Interviewer: The target is a TetR family transcriptional regulator from Bacteroidota, with this sequence: MEKVKRNRAQTTQRIIDAFEVILAERGLQHVGVNRVAEQAGVSKVLIYRYFGGLNGLIDYYIKMGKIYPDFPPALLEQIRPENETELGRLWYRQVTQLFRQFRANQAARELLKANVIEHDPTAEAASQSQDQEIQRLVSQLSFVKGTDVEAVSAVVLGAMSYLTLLADNNRTLVGIDLRSESGWKRIEQAIELIYSTLSQTVSHTDGSRFSPAHSAVLDGHWK

The starting minibinder is: GEEREAFLAKGDKIFDEAAAEIGGSPELSAVIGFFFFALPEEGLDYDKVLEELKQTIEDFKESQQ

Designer: Every structure and binding outcome here comes from computation rather than experiment.

Interviewer: What does D16E+S29M do to the binder?

Designer: D16, in helix 1, forms a salt bridge with target K44, and S29, in helix 2, hydrogen-bonds to target Y48. The pair is predicted to destabilize the complex strongly, leaving no reliable pose. Methionine cannot replace the hydroxyl and glutamate may overreach, so either could be responsible.

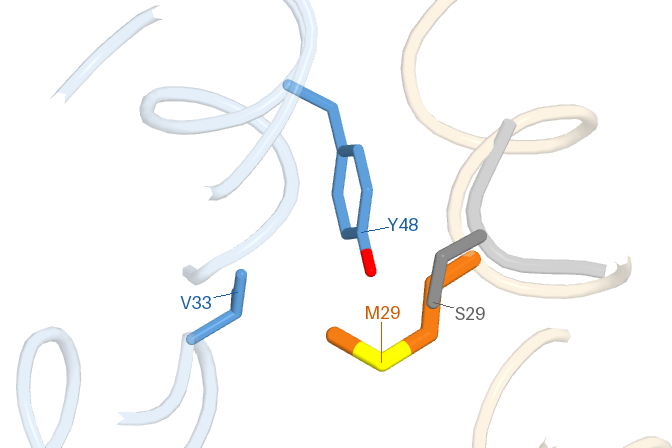
S29M near target V33 and Y48, overlaid on the parent pose, with the old side chain gray, the new one orange and target residues blue. Throughout, dashed lines are the polar contacts of just the one model drawn; the text goes by what most predictions agree on, which may be fewer bonds.

Interviewer: And G33L, in helix 2?

Designer: G33 just grazes target Y48 and G52. Leucine is predicted to destabilize the complex. Its placement is uncertain, but there may be little room for a side chain here.

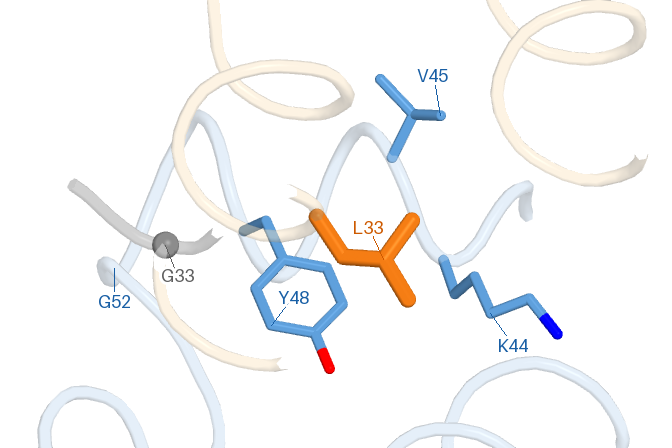
G33L on the parent pose, with target K44, V45, Y48 and G52.

Interviewer: How about L8V+L39D?

Designer: L8, in helix 1, rests against target S43, V45 and L46, while loop residue L39 brushes target R49. Strong destabilization is predicted, with no dependable structure. Valine may fall short of that patch and suits helices less well, though the new aspartate could also contribute.

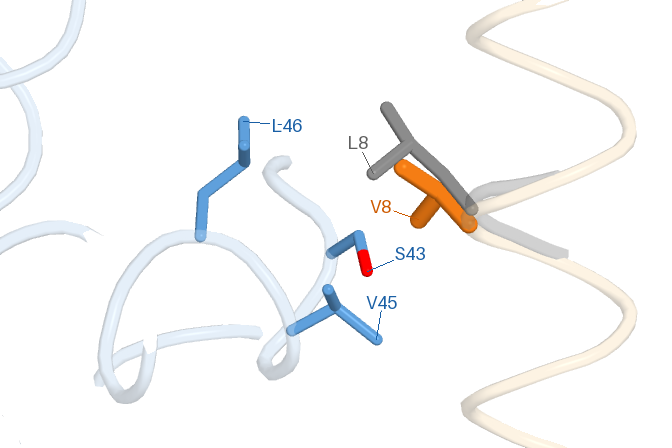
L8V on the parent pose, with target S43, V45 and L46.

Interviewer: What happens with D16S+F36V?

Designer: D16 pairs with target K44, and F36, in helix 2, lies across target V45, Y48 and R49. This variant is predicted to destabilize the complex greatly. The new contacts are unclear, but it presumably gives up both a charge pair and a broad nonpolar contact.

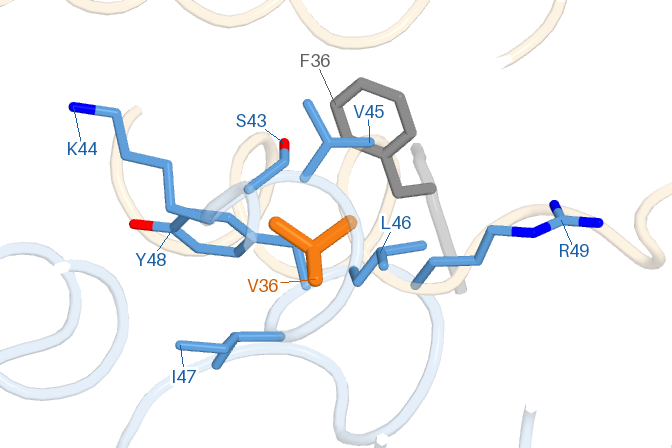
F36V on the parent pose, with target S43 through R49.

Interviewer: What about G33D?

Designer: That is the glycine beside target Y48 and G52 again. Aspartate is predicted to destabilize the complex severely, and no clear pose emerges. Both replacements may crowd the site, with aspartate perhaps also burying a charge.

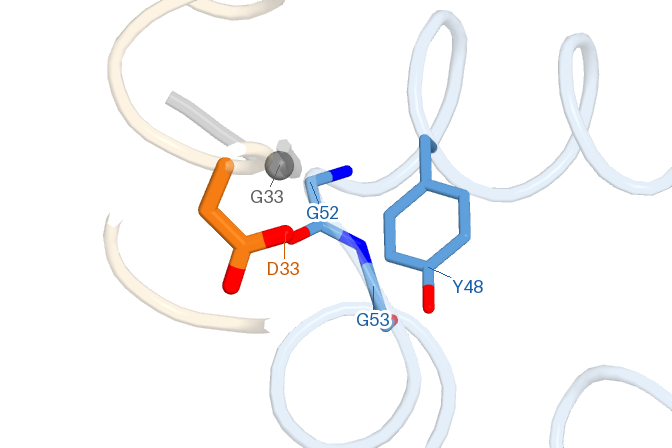
G33D on the parent pose, with target Y48, G52 and G53.

Interviewer: And G11I+E42V?

Designer: G11, in helix 1, skims target V45, and loop residue E42 leans on target M1. The prediction is a much less stable complex of uncertain geometry. Isoleucine might collide with V45, but its effect cannot be separated from the loop change.

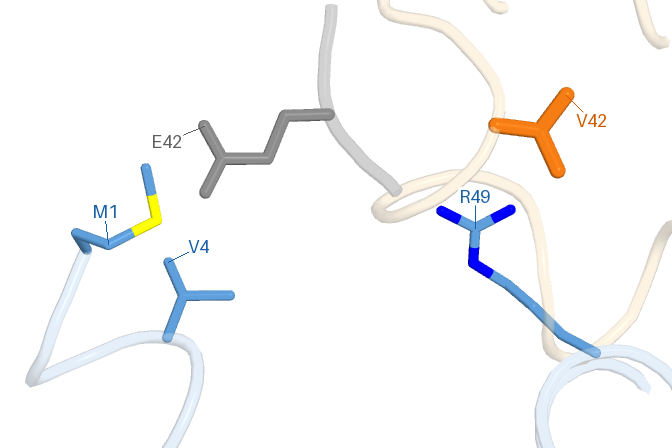
E42V on the parent pose, with target M1, V4 and R49.

Interviewer: What does F36V do alone?

Designer: It removes the ring spanning target V45, Y48 and R49. That is predicted to destabilize the complex strongly, even with D16 intact. No trustworthy pose remains, probably because valine is too small to cover those residues.

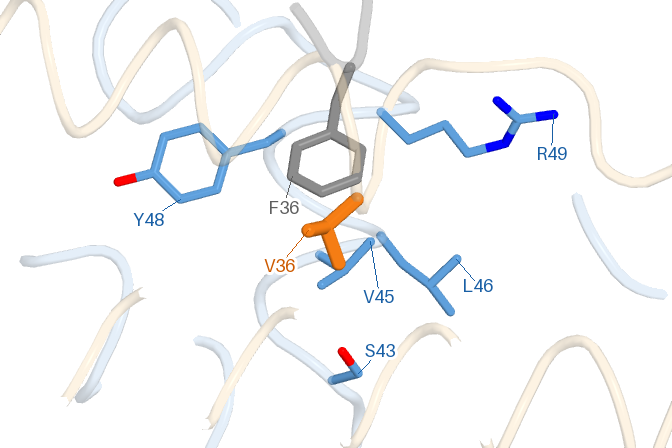
F36V on the parent pose, with target S43, V45, L46, Y48 and R49.

Interviewer: And F36W+E41H?

Designer: This changes the same ring, plus loop residue E41, whose backbone hydrogen-bonds to target R49. Together they are predicted to destabilize the complex, and the arrangement is unresolved. Tryptophan may be too large where valine is too small, although histidine could share the blame.

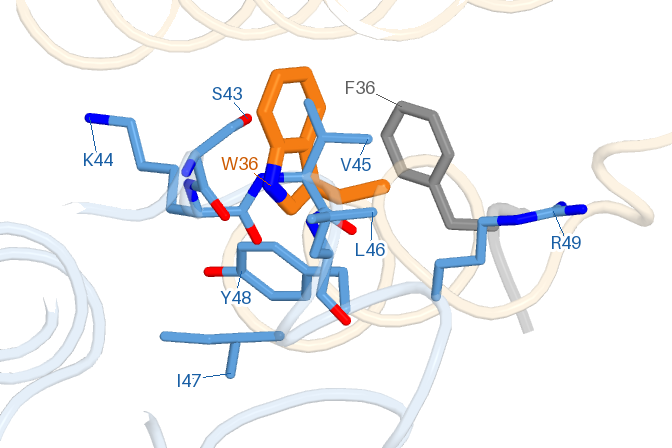
F36W on the parent pose, with target S43 through R49.

Interviewer: How does F37Q fare?

Designer: F37, in helix 2, sits against target Y50, F51 and G52. Glutamine is predicted to stabilize the complex greatly, and this variant becomes the parent sequence. Q37 keeps the G52 contact and hydrogen-bonds to the backbone of target R49, while binder F15 gains contact with target V45. A slimmer, polar side chain seems better suited to the accessible backbone at this target helix's end.

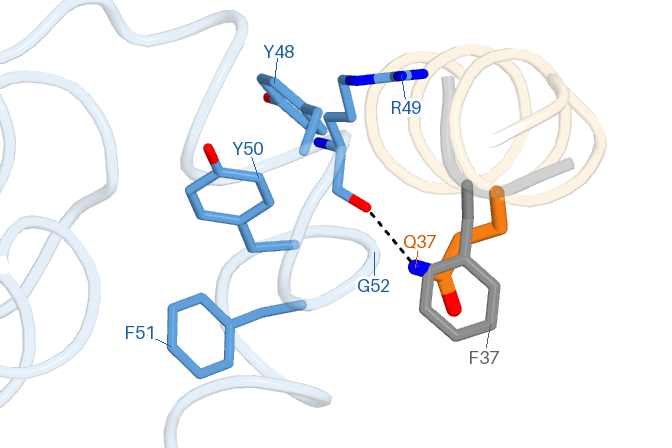
F37Q with target Y48 through G52.

Interviewer: What about R4E+F15L, both in helix 1?

Designer: R4 lightly touches target L46 and Y50, and F15 covers target K44, V45 and Y48. The pair is predicted to stabilize the complex, so both join the parent sequence. L15 keeps those three partners, and E4 grazes target V4 and K5, although the hydrogen bonds from S29 and Q37 disappear. Leucine may fit more easily, or glutamate may suit the positively charged surroundings; neither is isolated.

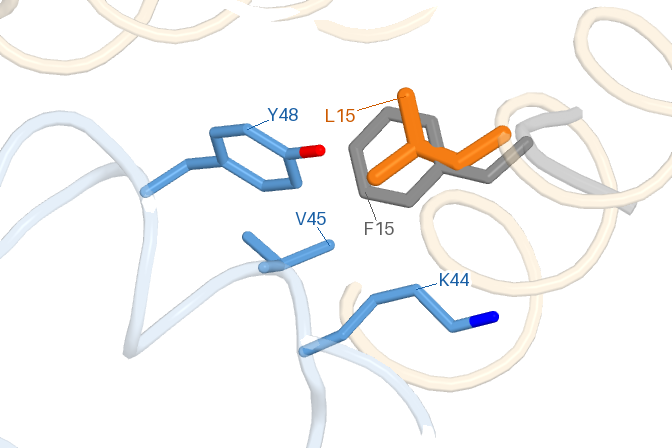
F15L with target K44, V45 and Y48.

Interviewer: And D12N+Q37E?

Designer: D12, in helix 1, hydrogen-bonds to target S43 and the backbone of K44 and V45, while Q37 rests on target G52. Destabilization is predicted. N12 bonds to K44's backbone and side chain but loses the S43 and V45 bonds, and E37 still meets G52. Binder F7 gains contact with V45, and L8's backbone bonds to S43. Aspartate probably caps the start of that target helix better, though the charge on E37 may also matter.

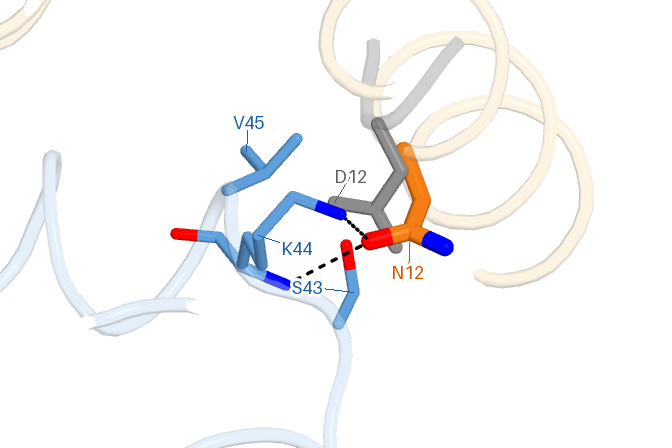
D12N with target S43, K44 and V45.

Interviewer: What comes of D12H+D16Q?

Designer: D12 holds the target's S43 to V45 stretch, and D16 pairs with K44. Replacing both is predicted to destabilize the complex sharply, without a credible pose. Losing two negative charges around that lysine is a plausible cause.

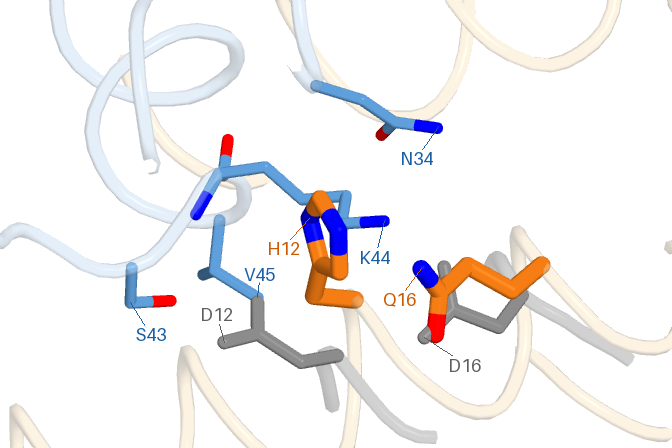
D12H+D16Q on the parent pose, with target N34, S43, K44 and V45.

Interviewer: And L8A?

Designer: L8 nestles against target S43, V45 and L46. Alanine is predicted to destabilize the complex. It only skims S43 and V45, and although Q37 regains its bond to the target R49 backbone, the lost hydrophobic packing apparently counts for more.

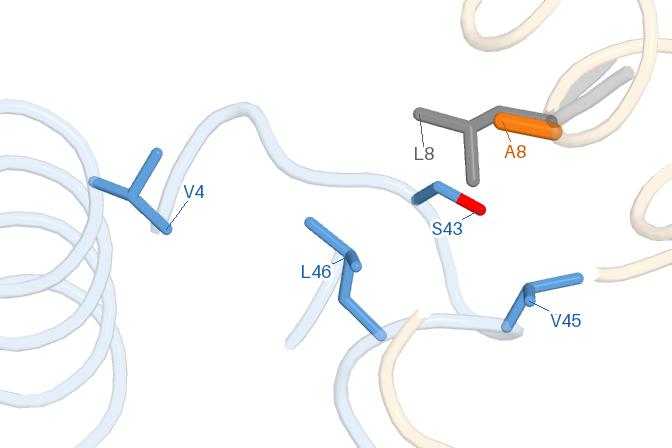
L8A with target V4, S43, V45 and L46.

Interviewer: How about E4H+L15F?

Designer: E4 brushes target V4 and K5, and L15 contacts target K44, V45 and Y48. The complex is predicted to become less stable. H4 has no consistent partner, F15 meets the same three residues, and S29 bonds to target Y48 again. These contacts do little to explain the result, and the two positions remain entangled.

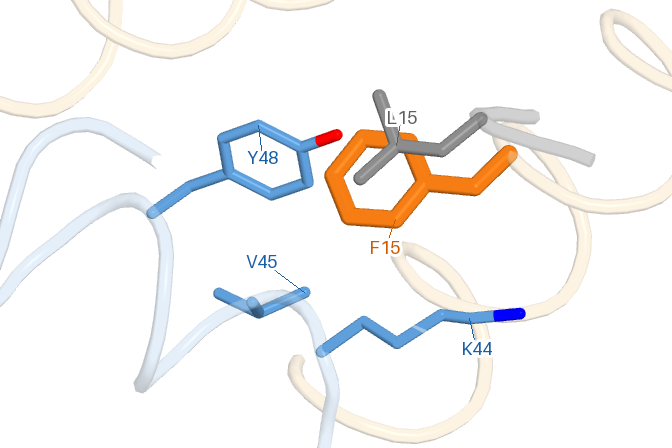
L15F with target K44, V45 and Y48.

Interviewer: What does S29F+I32Y do in helix 2?

Designer: S29 now only grazes target Y48 and G52, while I32 presses against Y48. The substitutions are predicted to stabilize the complex, and both enter the parent sequence. Y32 lies against Y48, with F29 touching it lightly. Aromatic surfaces may suit that tyrosine, but the contacts change little and neither substitution can take sole credit.

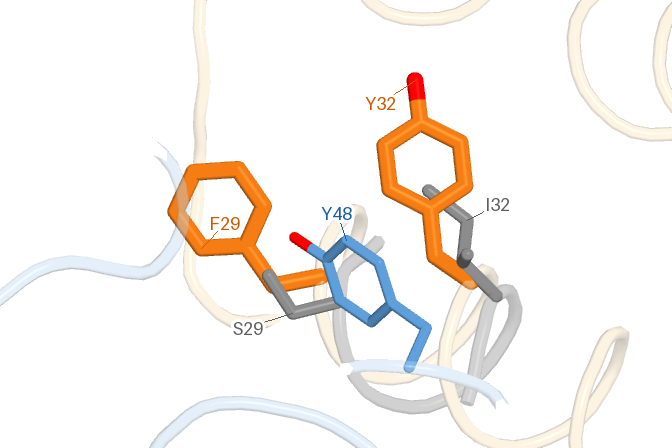
S29F+I32Y with target Y48.

Interviewer: And D16N?

Designer: D16 still forms its salt bridge with target K44. Asparagine is predicted to destabilize the complex strongly, leaving the pose undetermined. It is nearly the same size, which points to charge as the missing ingredient. The earlier D16E keeps the charge, but comes with S29M, so it cannot show whether glutamate would serve.

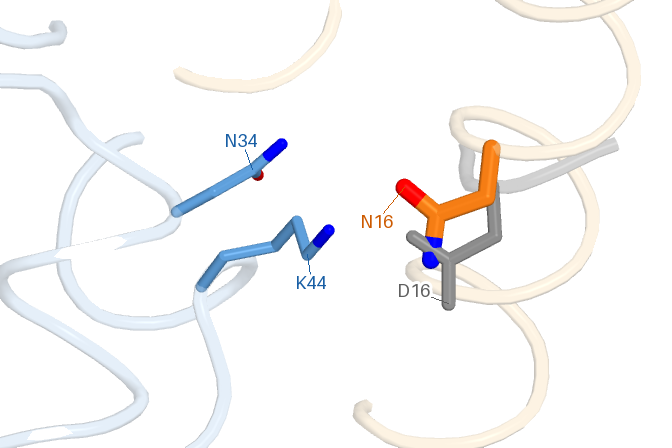
D16N on the parent pose, with target N34 and K44.

Interviewer: Which variant ranks best overall?

Designer: The one carrying R4E+F15L+S29F+I32Y+F37Q, predicted to form a far more stable complex than the starting design. Its interface is confidently modelled and also includes a salt bridge from binder E41 to target R8. Its sequence is: GEEEEAFLAKGDKILDEAAAEIGGSPELFAVYGFFFQALPEEGLDYDKVLEELKQTIEDFKESQQ

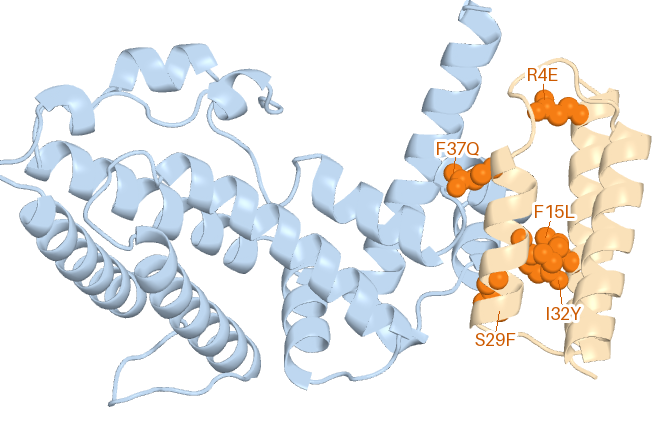
The whole final complex, with the target pale blue, the binder pale orange and side chains that differ from the start as orange spheres.

Interviewer: So what does this target want from a binder?

Designer: The predictions favor aspartates at binder positions 12 and 16, one bonding to target S43 and the neighboring backbone, the other pairing with K44. They favor leucine at 8 and phenylalanine at 36 for covering the target surface from V45 to R49, and glutamine over phenylalanine at 37. In the modelled loop, the backbone of P40 and E41 holds target R49. Binder E4 with L15, and F29 with Y32, are supported only as pairs.

The predictions argue against neutralizing D16, shrinking L8 or F36, or putting bulk or negative charge at G33, where glycine appears to let helix 2 sit close to the target.